Biochemist: How does a minibinder grip a surface where greasy leucine, phenylalanine and tyrosine side chains lie among charged and polar ones? That is the problem posed by this site on a PIN domain-containing protein from Sphingobacteriaceae.

The target sequence is: MSGNVIFDTNIVIYLSKKLLAPEKVFTENIMYSISIISKMELLGYAFNSNLEENYISDLIDSLNVVPLNDAVVNMTISIRKNNRIKLPDAIIYATAQVMNGKLLTNNISDFEKLNGSVELFNPLNS

The starting binder, 65 residues long, is: MTNERQQLFIRIVLSSAEELEKIHDLAPGNLLILIELVYQFREKGEDEKAKEYLAEFERVEREQQ

Computed backbone of the complex, before any changes:
Amino acid sequence: MSGNVIFDTNIVIYLSKKLLAPEKVFTENIMYSISIISKMELLGYAFNSNLEENYISDLIDSLNVVPLNDAVVNMTISIRKNNRIKLPDAIIYATAQVMNGKLLTNNISDFEKLNGSVELFNPLNS
Amino acid sequence: MTNERQQLFIRIVLSSAEELEKIHDLAPGNLLILIELVYQFREKGEDEKAKEYLAEFERVEREQQ
């Protein structure tokens, strides 16, 4: 595995609704992950159809779901002490930091202000 | 060390409708392939074909419960 990519919650939604082409996201030798927070946000929603529910469940089951382990928790706390950021976003960024991964998000501005080392990429811009 | 389930998901979602129909003919019980066929034929505006695959998805889903 030569790289790690973490999706924020919205990227998973865009993939599941076919609003983001998988060709723009998936490349070779990458492990794709989400935070457990994103899984909770995605599966806690009331779906309109079995088709949608099955699809997003399959997508999430294919992803590496990163738990709120001690490393992620401690990093989240540190980020929140030093920055004004919503808790779910802090958890997602901390997950990418702990994984040494790139964070895919359509909302670069929310994460740029952290001045951290996590590489940010918006796959909707191509 | 990419997860095999992840690699399969990626392969399916990167496949064309024509490729998926061929795979479906050979292995008709895969729910993800059926879901992709529904979505791709809806996107093409082929609503009757999409409805046929949706009905098949619902039947196969019931049989696997």

Structural biologist: It has to cover the nonpolar patch while accommodating its polar neighbours. All the structures and binding changes we discuss are computed predictions, not experimental observations. Binder helix 1 lays Phe9, Ile10 and Val13 across a surface that includes the target's Phe26, Tyr32 and Tyr55, while helices 3 and 4 gather around the target's Leu51.

Biochemist: The first trial makes I35V, Y39W and Q40N in the binder. What happens?

Structural biologist: It is predicted to improve binding and becomes the current lead. All three lie in helix 3. Tyr39 touches the target's Lys18 and Leu51, and the larger Trp39 also reaches Ser16, Glu52 and Tyr55. Val35 keeps target Leu51 but gives up Asn54 and Tyr55, and position 40 has no steady contact either way. Binder Leu32 gains target Asp58, while binder Glu36 loses its salt bridge to target Lys18. The broad indole plausibly helps, though no substitution is isolated.

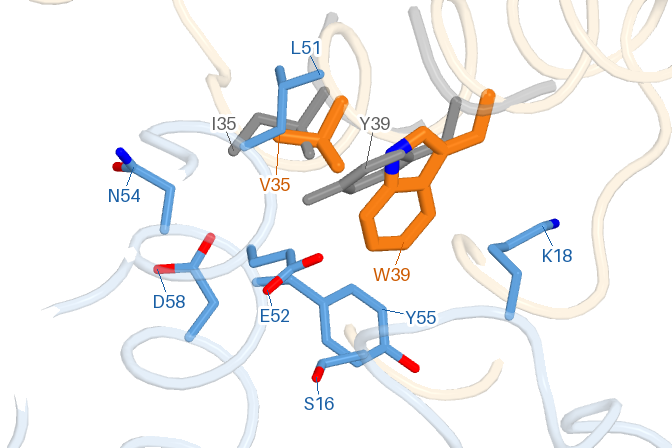
Y39W and I35V near target Lys18, Leu51 and Tyr55, with old side chains gray, new ones orange and target residues blue. Here and below, any dashes link polar atoms that lie close in one sampled model; the discussion ignores those that don't recur across predictions.

Biochemist: What about M1A with L31V?

Structural biologist: Predicted binding is about the same, so neither is kept. The binder's Met1 only grazes target Asp61, Leu63 and Asn64, and alanine has no lasting contact. In helix 3, Val31 rests more firmly against target Asn54 than leucine does, with no evident net benefit.

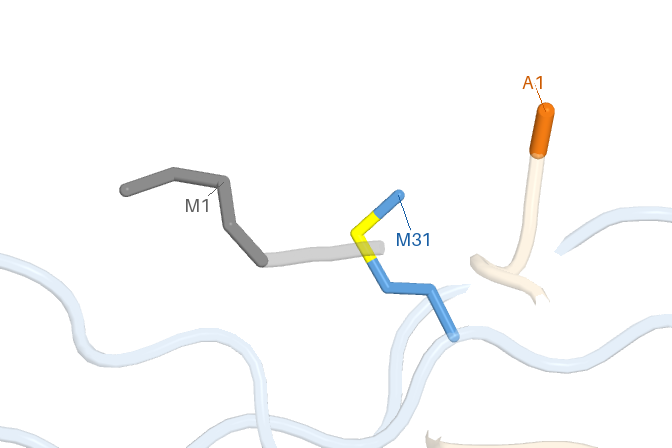
M1A near target Met31, with the old binder laid onto the new pose.

Biochemist: And M1S with E36M?

Structural biologist: This pair comes out ahead in the prediction and joins the current lead. Ser1 makes no steady contact, but Met36 settles against target Tyr55, which Glu36 only brushes. A nonpolar chain probably suits that ring better than a carboxylate. Elsewhere, binder Glu43 meets target Lys18, binder Trp39 loses target Ser16, and binder Arg5 trades its packing against target Asp61 and Ser62 for a hydrogen bond to the Asp61 backbone.

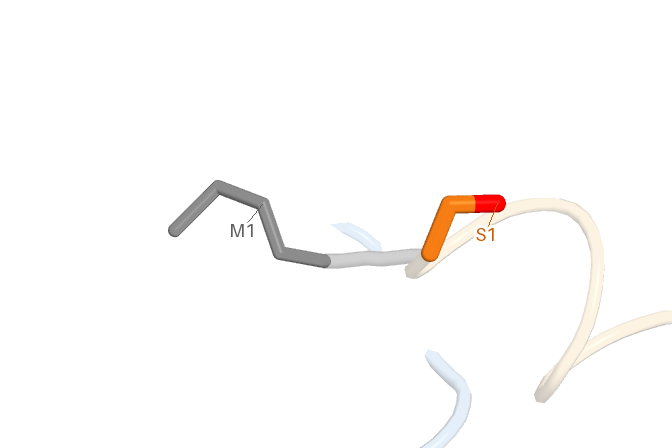
M1S, with the old binder laid onto the new pose and no target residue near enough to draw.

Biochemist: How do F9P, L31A and R42A fare?

Structural biologist: They rank far worse, and the binder cannot be placed reliably. In the current lead, Phe9 nestles among the target's Phe26, Tyr55, Asp58, Leu59 and Ser62. Leu31 meets target Asn54, and Arg42 skims target Leu51. Proline is my main suspect, since it removes the ring and tends to break helices.

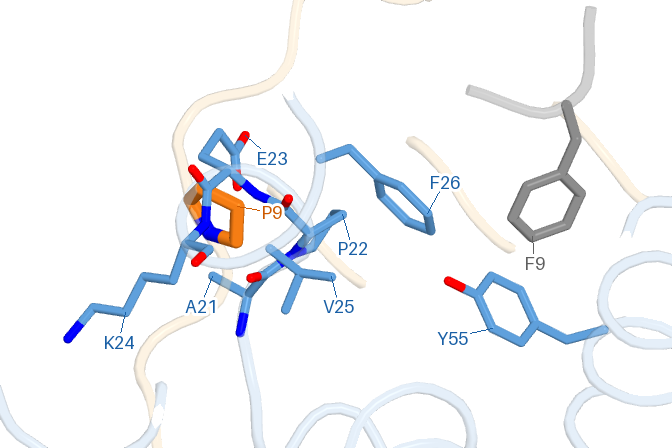
F9P laid onto the earlier pose, near target Phe26 and Tyr55.

Biochemist: What do F9I and W39Y do?

Structural biologist: Predicted binding is far weaker, with no dependable bound arrangement. Both binder positions lose bulk where they cover a broad surface, including target Tyr55. Tyr39 is compatible with the starting interface, which points toward losing Phe9 as the larger problem, but that is an inference.

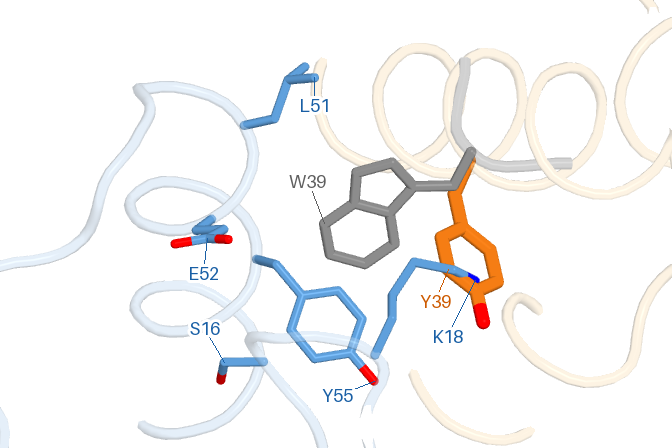
W39Y laid onto the earlier pose, near target Lys18, Glu52 and Tyr55.

Biochemist: What comes of M36A with E52F?

Structural biologist: The pair is predicted to impair binding greatly. Ala36 no longer reaches target Tyr55, and binder Trp39 loses target Leu51. The binder's position 52, in helix 4, makes no steady contact before or after. This suggests that the length of Met36 matters, although Phe52 could affect the binder's own fold.

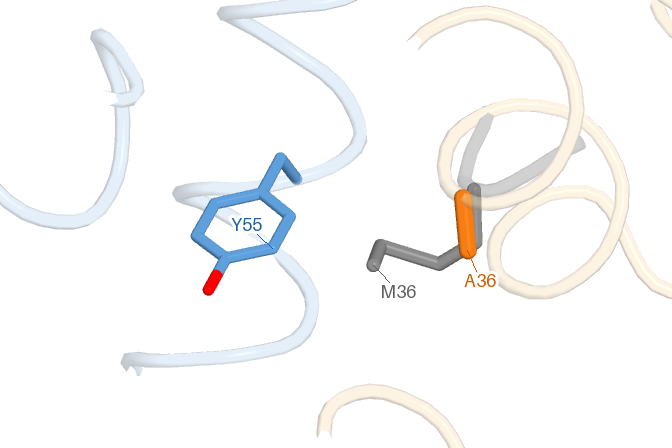
M36A beside target Tyr55.

Biochemist: And the trial with I10M, V13R and L54F?

Structural biologist: It comes out far behind in the prediction, with its placement uncertain. In the current lead, Ile10 meets target Phe26 and Tyr32, Val13 meets target Pro22, Phe26 and Tyr55, and Leu54 meets target Leu51. A long, charged arginine seems poorly suited to valine's nonpolar niche, though either companion could contribute.

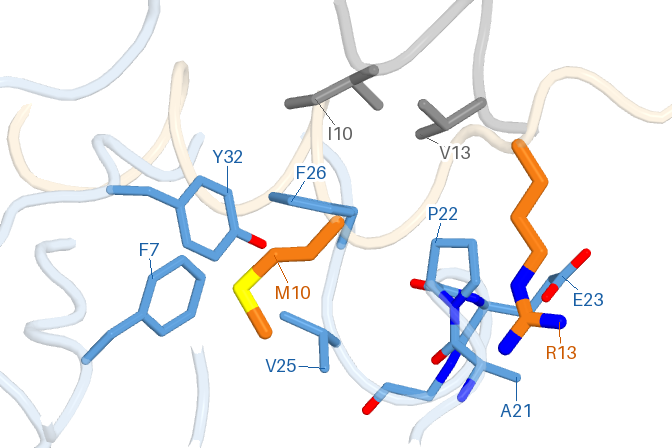
V13R and I10M laid onto the earlier pose, near target Pro22, Phe26 and Tyr32.

Biochemist: How does T2P with W39M compare?

Structural biologist: It ranks worse. Binder position 2 stays marginal, with proline just grazing target Ser62. Met39 touches the target's Ser16, Lys18 and Tyr55 but lacks tryptophan's contacts with Leu51 and Glu52. The binder's Phe9, Leu32 and Glu43 also lose packing, so the rigid indole may help seat the wider interface.

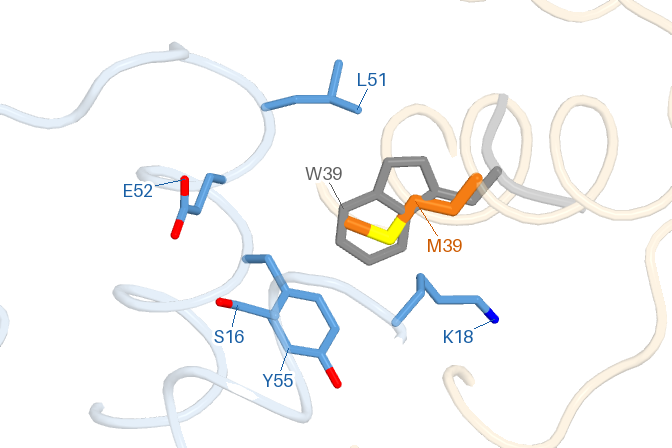
W39M among target Ser16, Lys18, Leu51, Glu52 and Tyr55.

Biochemist: What about L14P and L54M?

Structural biologist: They are predicted to be severely damaging, and no trustworthy complex emerges. Binder Leu14 normally lies against target Pro22 and Glu23, and binder Leu54 against target Leu51. Proline lacks the backbone hydrogen that a helix uses for bonding, so distortion of helix 1 is a reasonable guess.

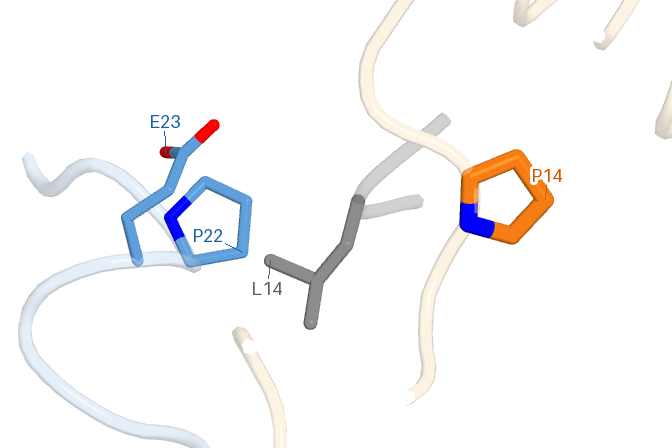
L14P laid onto the earlier pose, beside target Pro22 and Glu23.

Biochemist: Suppose the substitutions are R5K and W39M?

Structural biologist: Predicted binding is weaker. Lys5 keeps the charge but loses arginine's hydrogen bond to the target's Asp61 backbone. Met39 here holds only target Lys18, and the binder's Leu32 and Glu43 again lose packing against target Tyr55 and Lys18, respectively. Methionine falling behind with different partners strengthens the case for tryptophan.

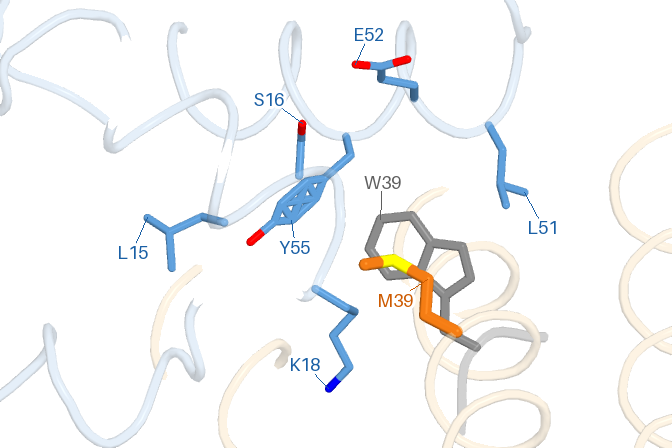
W39M with target Lys18, Leu51, Glu52 and Tyr55.

Biochemist: What follows from L32M with E43T?

Structural biologist: That design comes out behind in the prediction. Met32 retains leucine's contacts with target Tyr55 and Asp58. In the same helix, the short, neutral Thr43 loses both the packing and the salt bridge that Glu43 makes with target Lys18, which looks like the likelier cause.

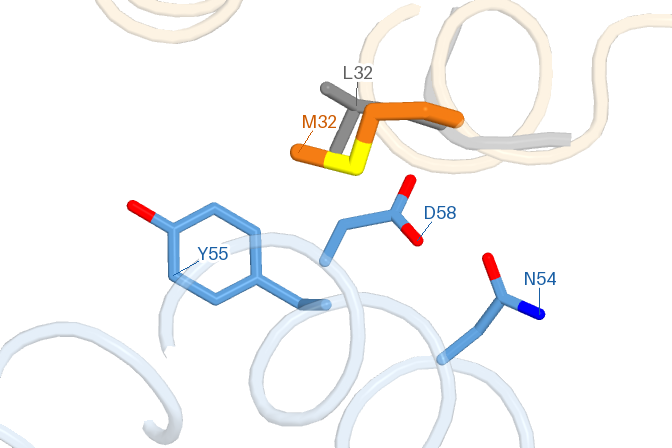
L32M near target Asn54, Tyr55 and Asp58.

Biochemist: And T2Y with L32Y?

Structural biologist: They rank far worse, leaving the binding geometry unresolved. Binder Thr2 only skirts target Ser62, Leu63 and Asn64, whereas binder Leu32 sits directly against target Tyr55 and Asp58. A bulky ring might crowd either spot, but there are no reliable new contacts to tell us.

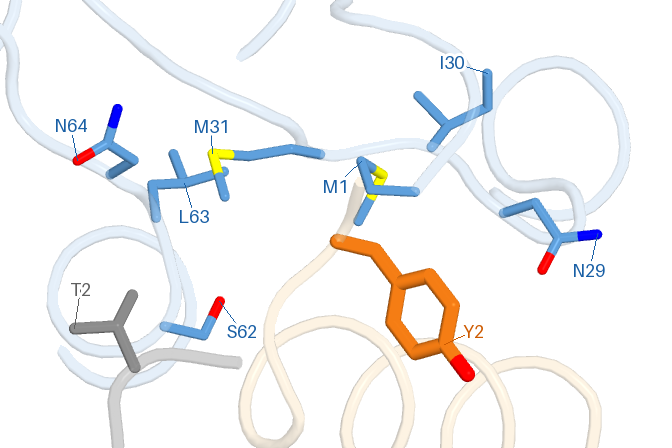
T2Y laid onto the earlier pose, near target Ser62, Leu63 and Asn64.

Biochemist: How do Q6V, V13G and E43Q turn out?

Structural biologist: Predicted binding is much weaker, without a credible docked position. Binder Gln6 hydrogen-bonds to the backbone of target Tyr32 and Ser62, which valine's side chain cannot do. Gly13 removes nonpolar bulk and may loosen helix 1, and Gln43 lacks the charge to pair with target Lys18. Any of these could matter.

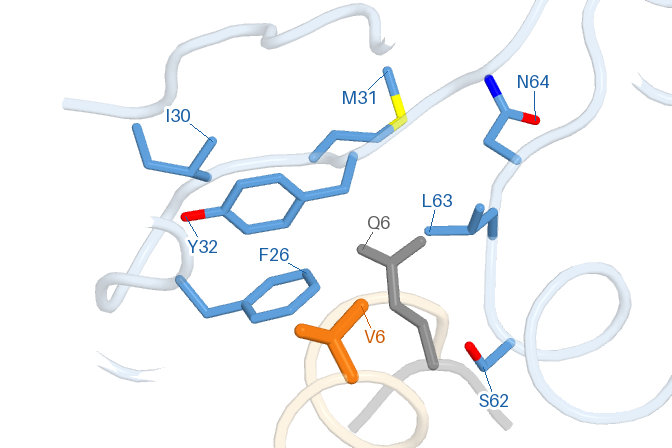
Q6V near target Phe26, Tyr32 and Ser62.

Biochemist: What is the result for Q6F and F57L?

Structural biologist: They are predicted to impair binding sharply, and the complex is too uncertain to inspect. Phe6 cannot supply glutamine's hydrogen bonds either. In helix 4, leucine replaces a ring that spans the target's Asn50, Leu51 and Asn54, so polar and nonpolar contacts may both suffer.

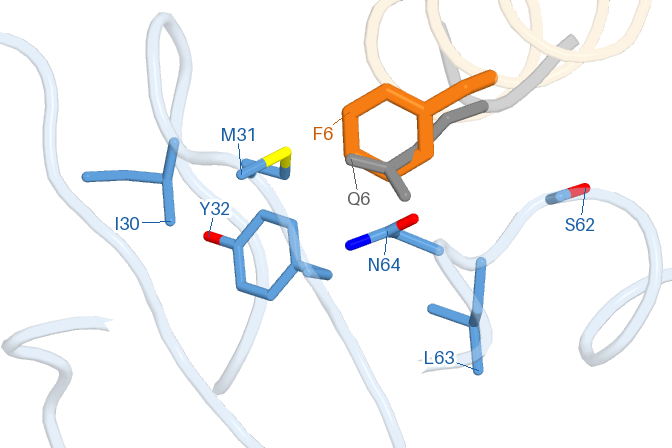
Q6F near target Ile30, Tyr32 and Ser62.

Biochemist: What about V13L, L31M and V35I?

Structural biologist: They come out far behind in the prediction. Leu13 keeps valine's partners, Met31 only brushes target Asn54, and Ile35 adds Asn54 to the target's Leu51 and Tyr55, both of which Val35 touches in the current lead. However, binder Phe9 loses target Phe26 and Tyr55, and binder Trp39 loses target Glu52. I infer that the added bulk props the surfaces apart, even though each substitution is conservative.

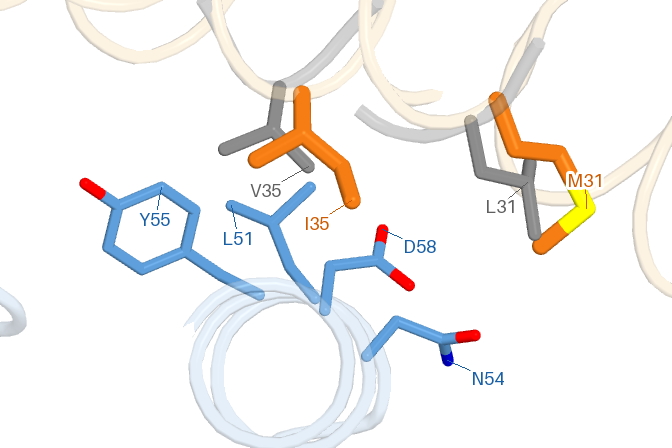
V35I and L31M near target Leu51, Asn54, Tyr55 and Asp58.

Biochemist: And R5I, Q7M and F57V?

Structural biologist: The combination is predicted to be highly damaging, with no convincing fit. Ile5 cannot make arginine's hydrogen bond to target Asp61, and Val57 offers much less surface to target Leu51 than phenylalanine. Binder Gln7 hardly reaches target Ile30, so I suspect the other substitutions more.

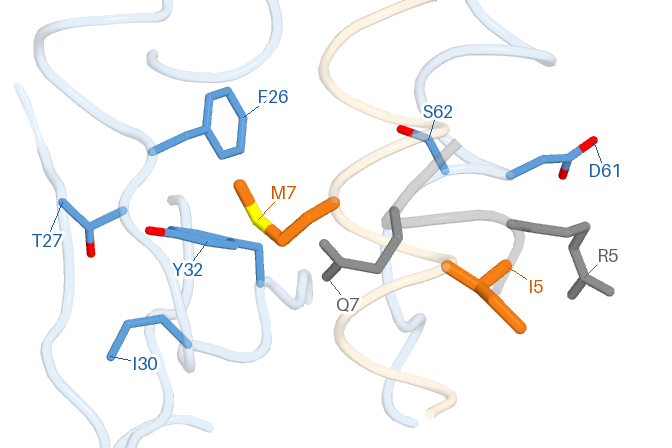
Q7M and R5I near target Ile30, Tyr32, Asp61 and Ser62.

Biochemist: Where do R5S, W39F and E43D land?

Structural biologist: They rank worse. Ser5 loses the bond to target Asp61. Phe39 keeps the target's Lys18, Leu51 and Tyr55 but misses Glu52, while Asp43 preserves the salt bridge to target Lys18 without the packing. Binder Phe9 also loses target Phe26. Reach may therefore matter along with aromatic character and charge.

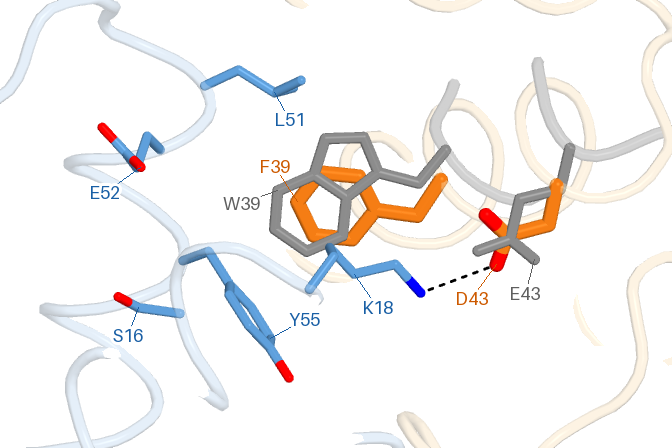
W39F and E43D near target Lys18, Leu51, Glu52 and Tyr55.

Biochemist: What happens with T2P and E61K?

Structural biologist: They are predicted to be tolerated, ranking about level, so the current lead stays. Pro2 gives up threonine's faint contacts, and Lys61 in helix 4 merely grazes target Asn54, to which Glu61 hydrogen-bonds. That bond appears dispensable, perhaps because water can replace it.

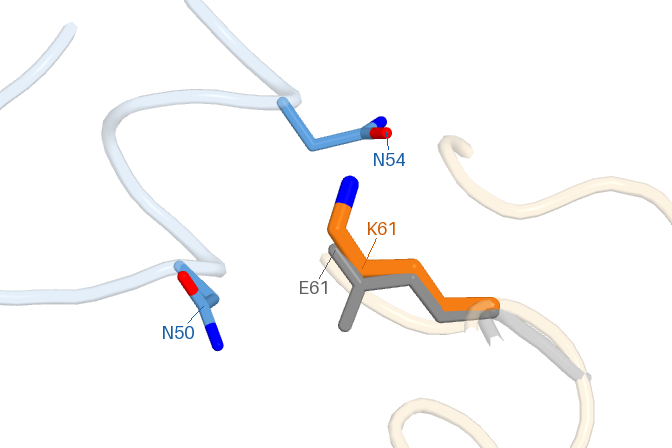
E61K beside target Asn50 and Asn54.

Biochemist: Which design is best overall?

Structural biologist: The one carrying M1S, I35V, E36M, Y39W and Q40N. It ranks far better than the starting binder, and its interface is predicted with confidence.

Its sequence is: STNERQQLFIRIVLSSAEELEKIHDLAPGNLLILVMLVWNFREKGEDEKAKEYLAEFERVEREQQ

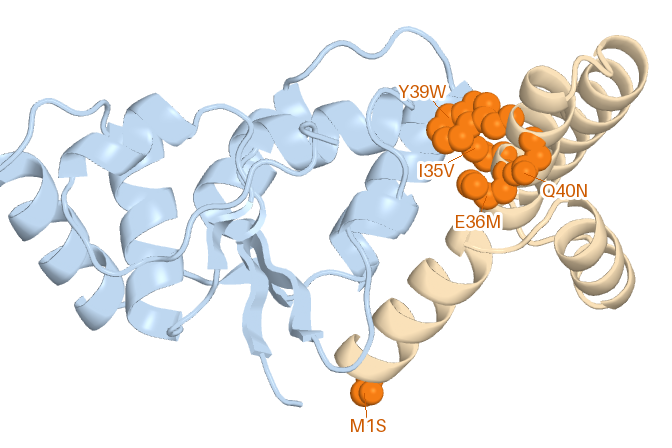
The whole final complex, with the target pale blue, the binder pale orange and side chains that differ from the start as orange spheres.

Biochemist: So what does this target want from a binder?

Structural biologist: The predictions favor aromatic anchors on intact helices: Phe9 against the target's Phe26, Tyr55 and Leu59, and Trp39 across its Lys18, Leu51, Glu52 and Tyr55. Around them, they favor closely fitted nonpolar side chains, with Ile10, Val13 and Leu14 in helix 1, Leu32, Val35 and Met36 around target Tyr55, and Leu54 and Phe57 over target Leu51. The preferred polar partners are Arg5 and Gln6 for the target's backbone and Glu43 for its Lys18.

Binder positions 1, 2, 31 and 61 look more forgiving. The predictions disfavor smaller residues at 9, 36, 39 or 57, proline at 9 or 14, loss of hydrogen bonding at 6, charge or glycine at 13, and extra bulk at 13, 32 or 35. Because the substitutions always come in groups, each of these preferences remains an inference.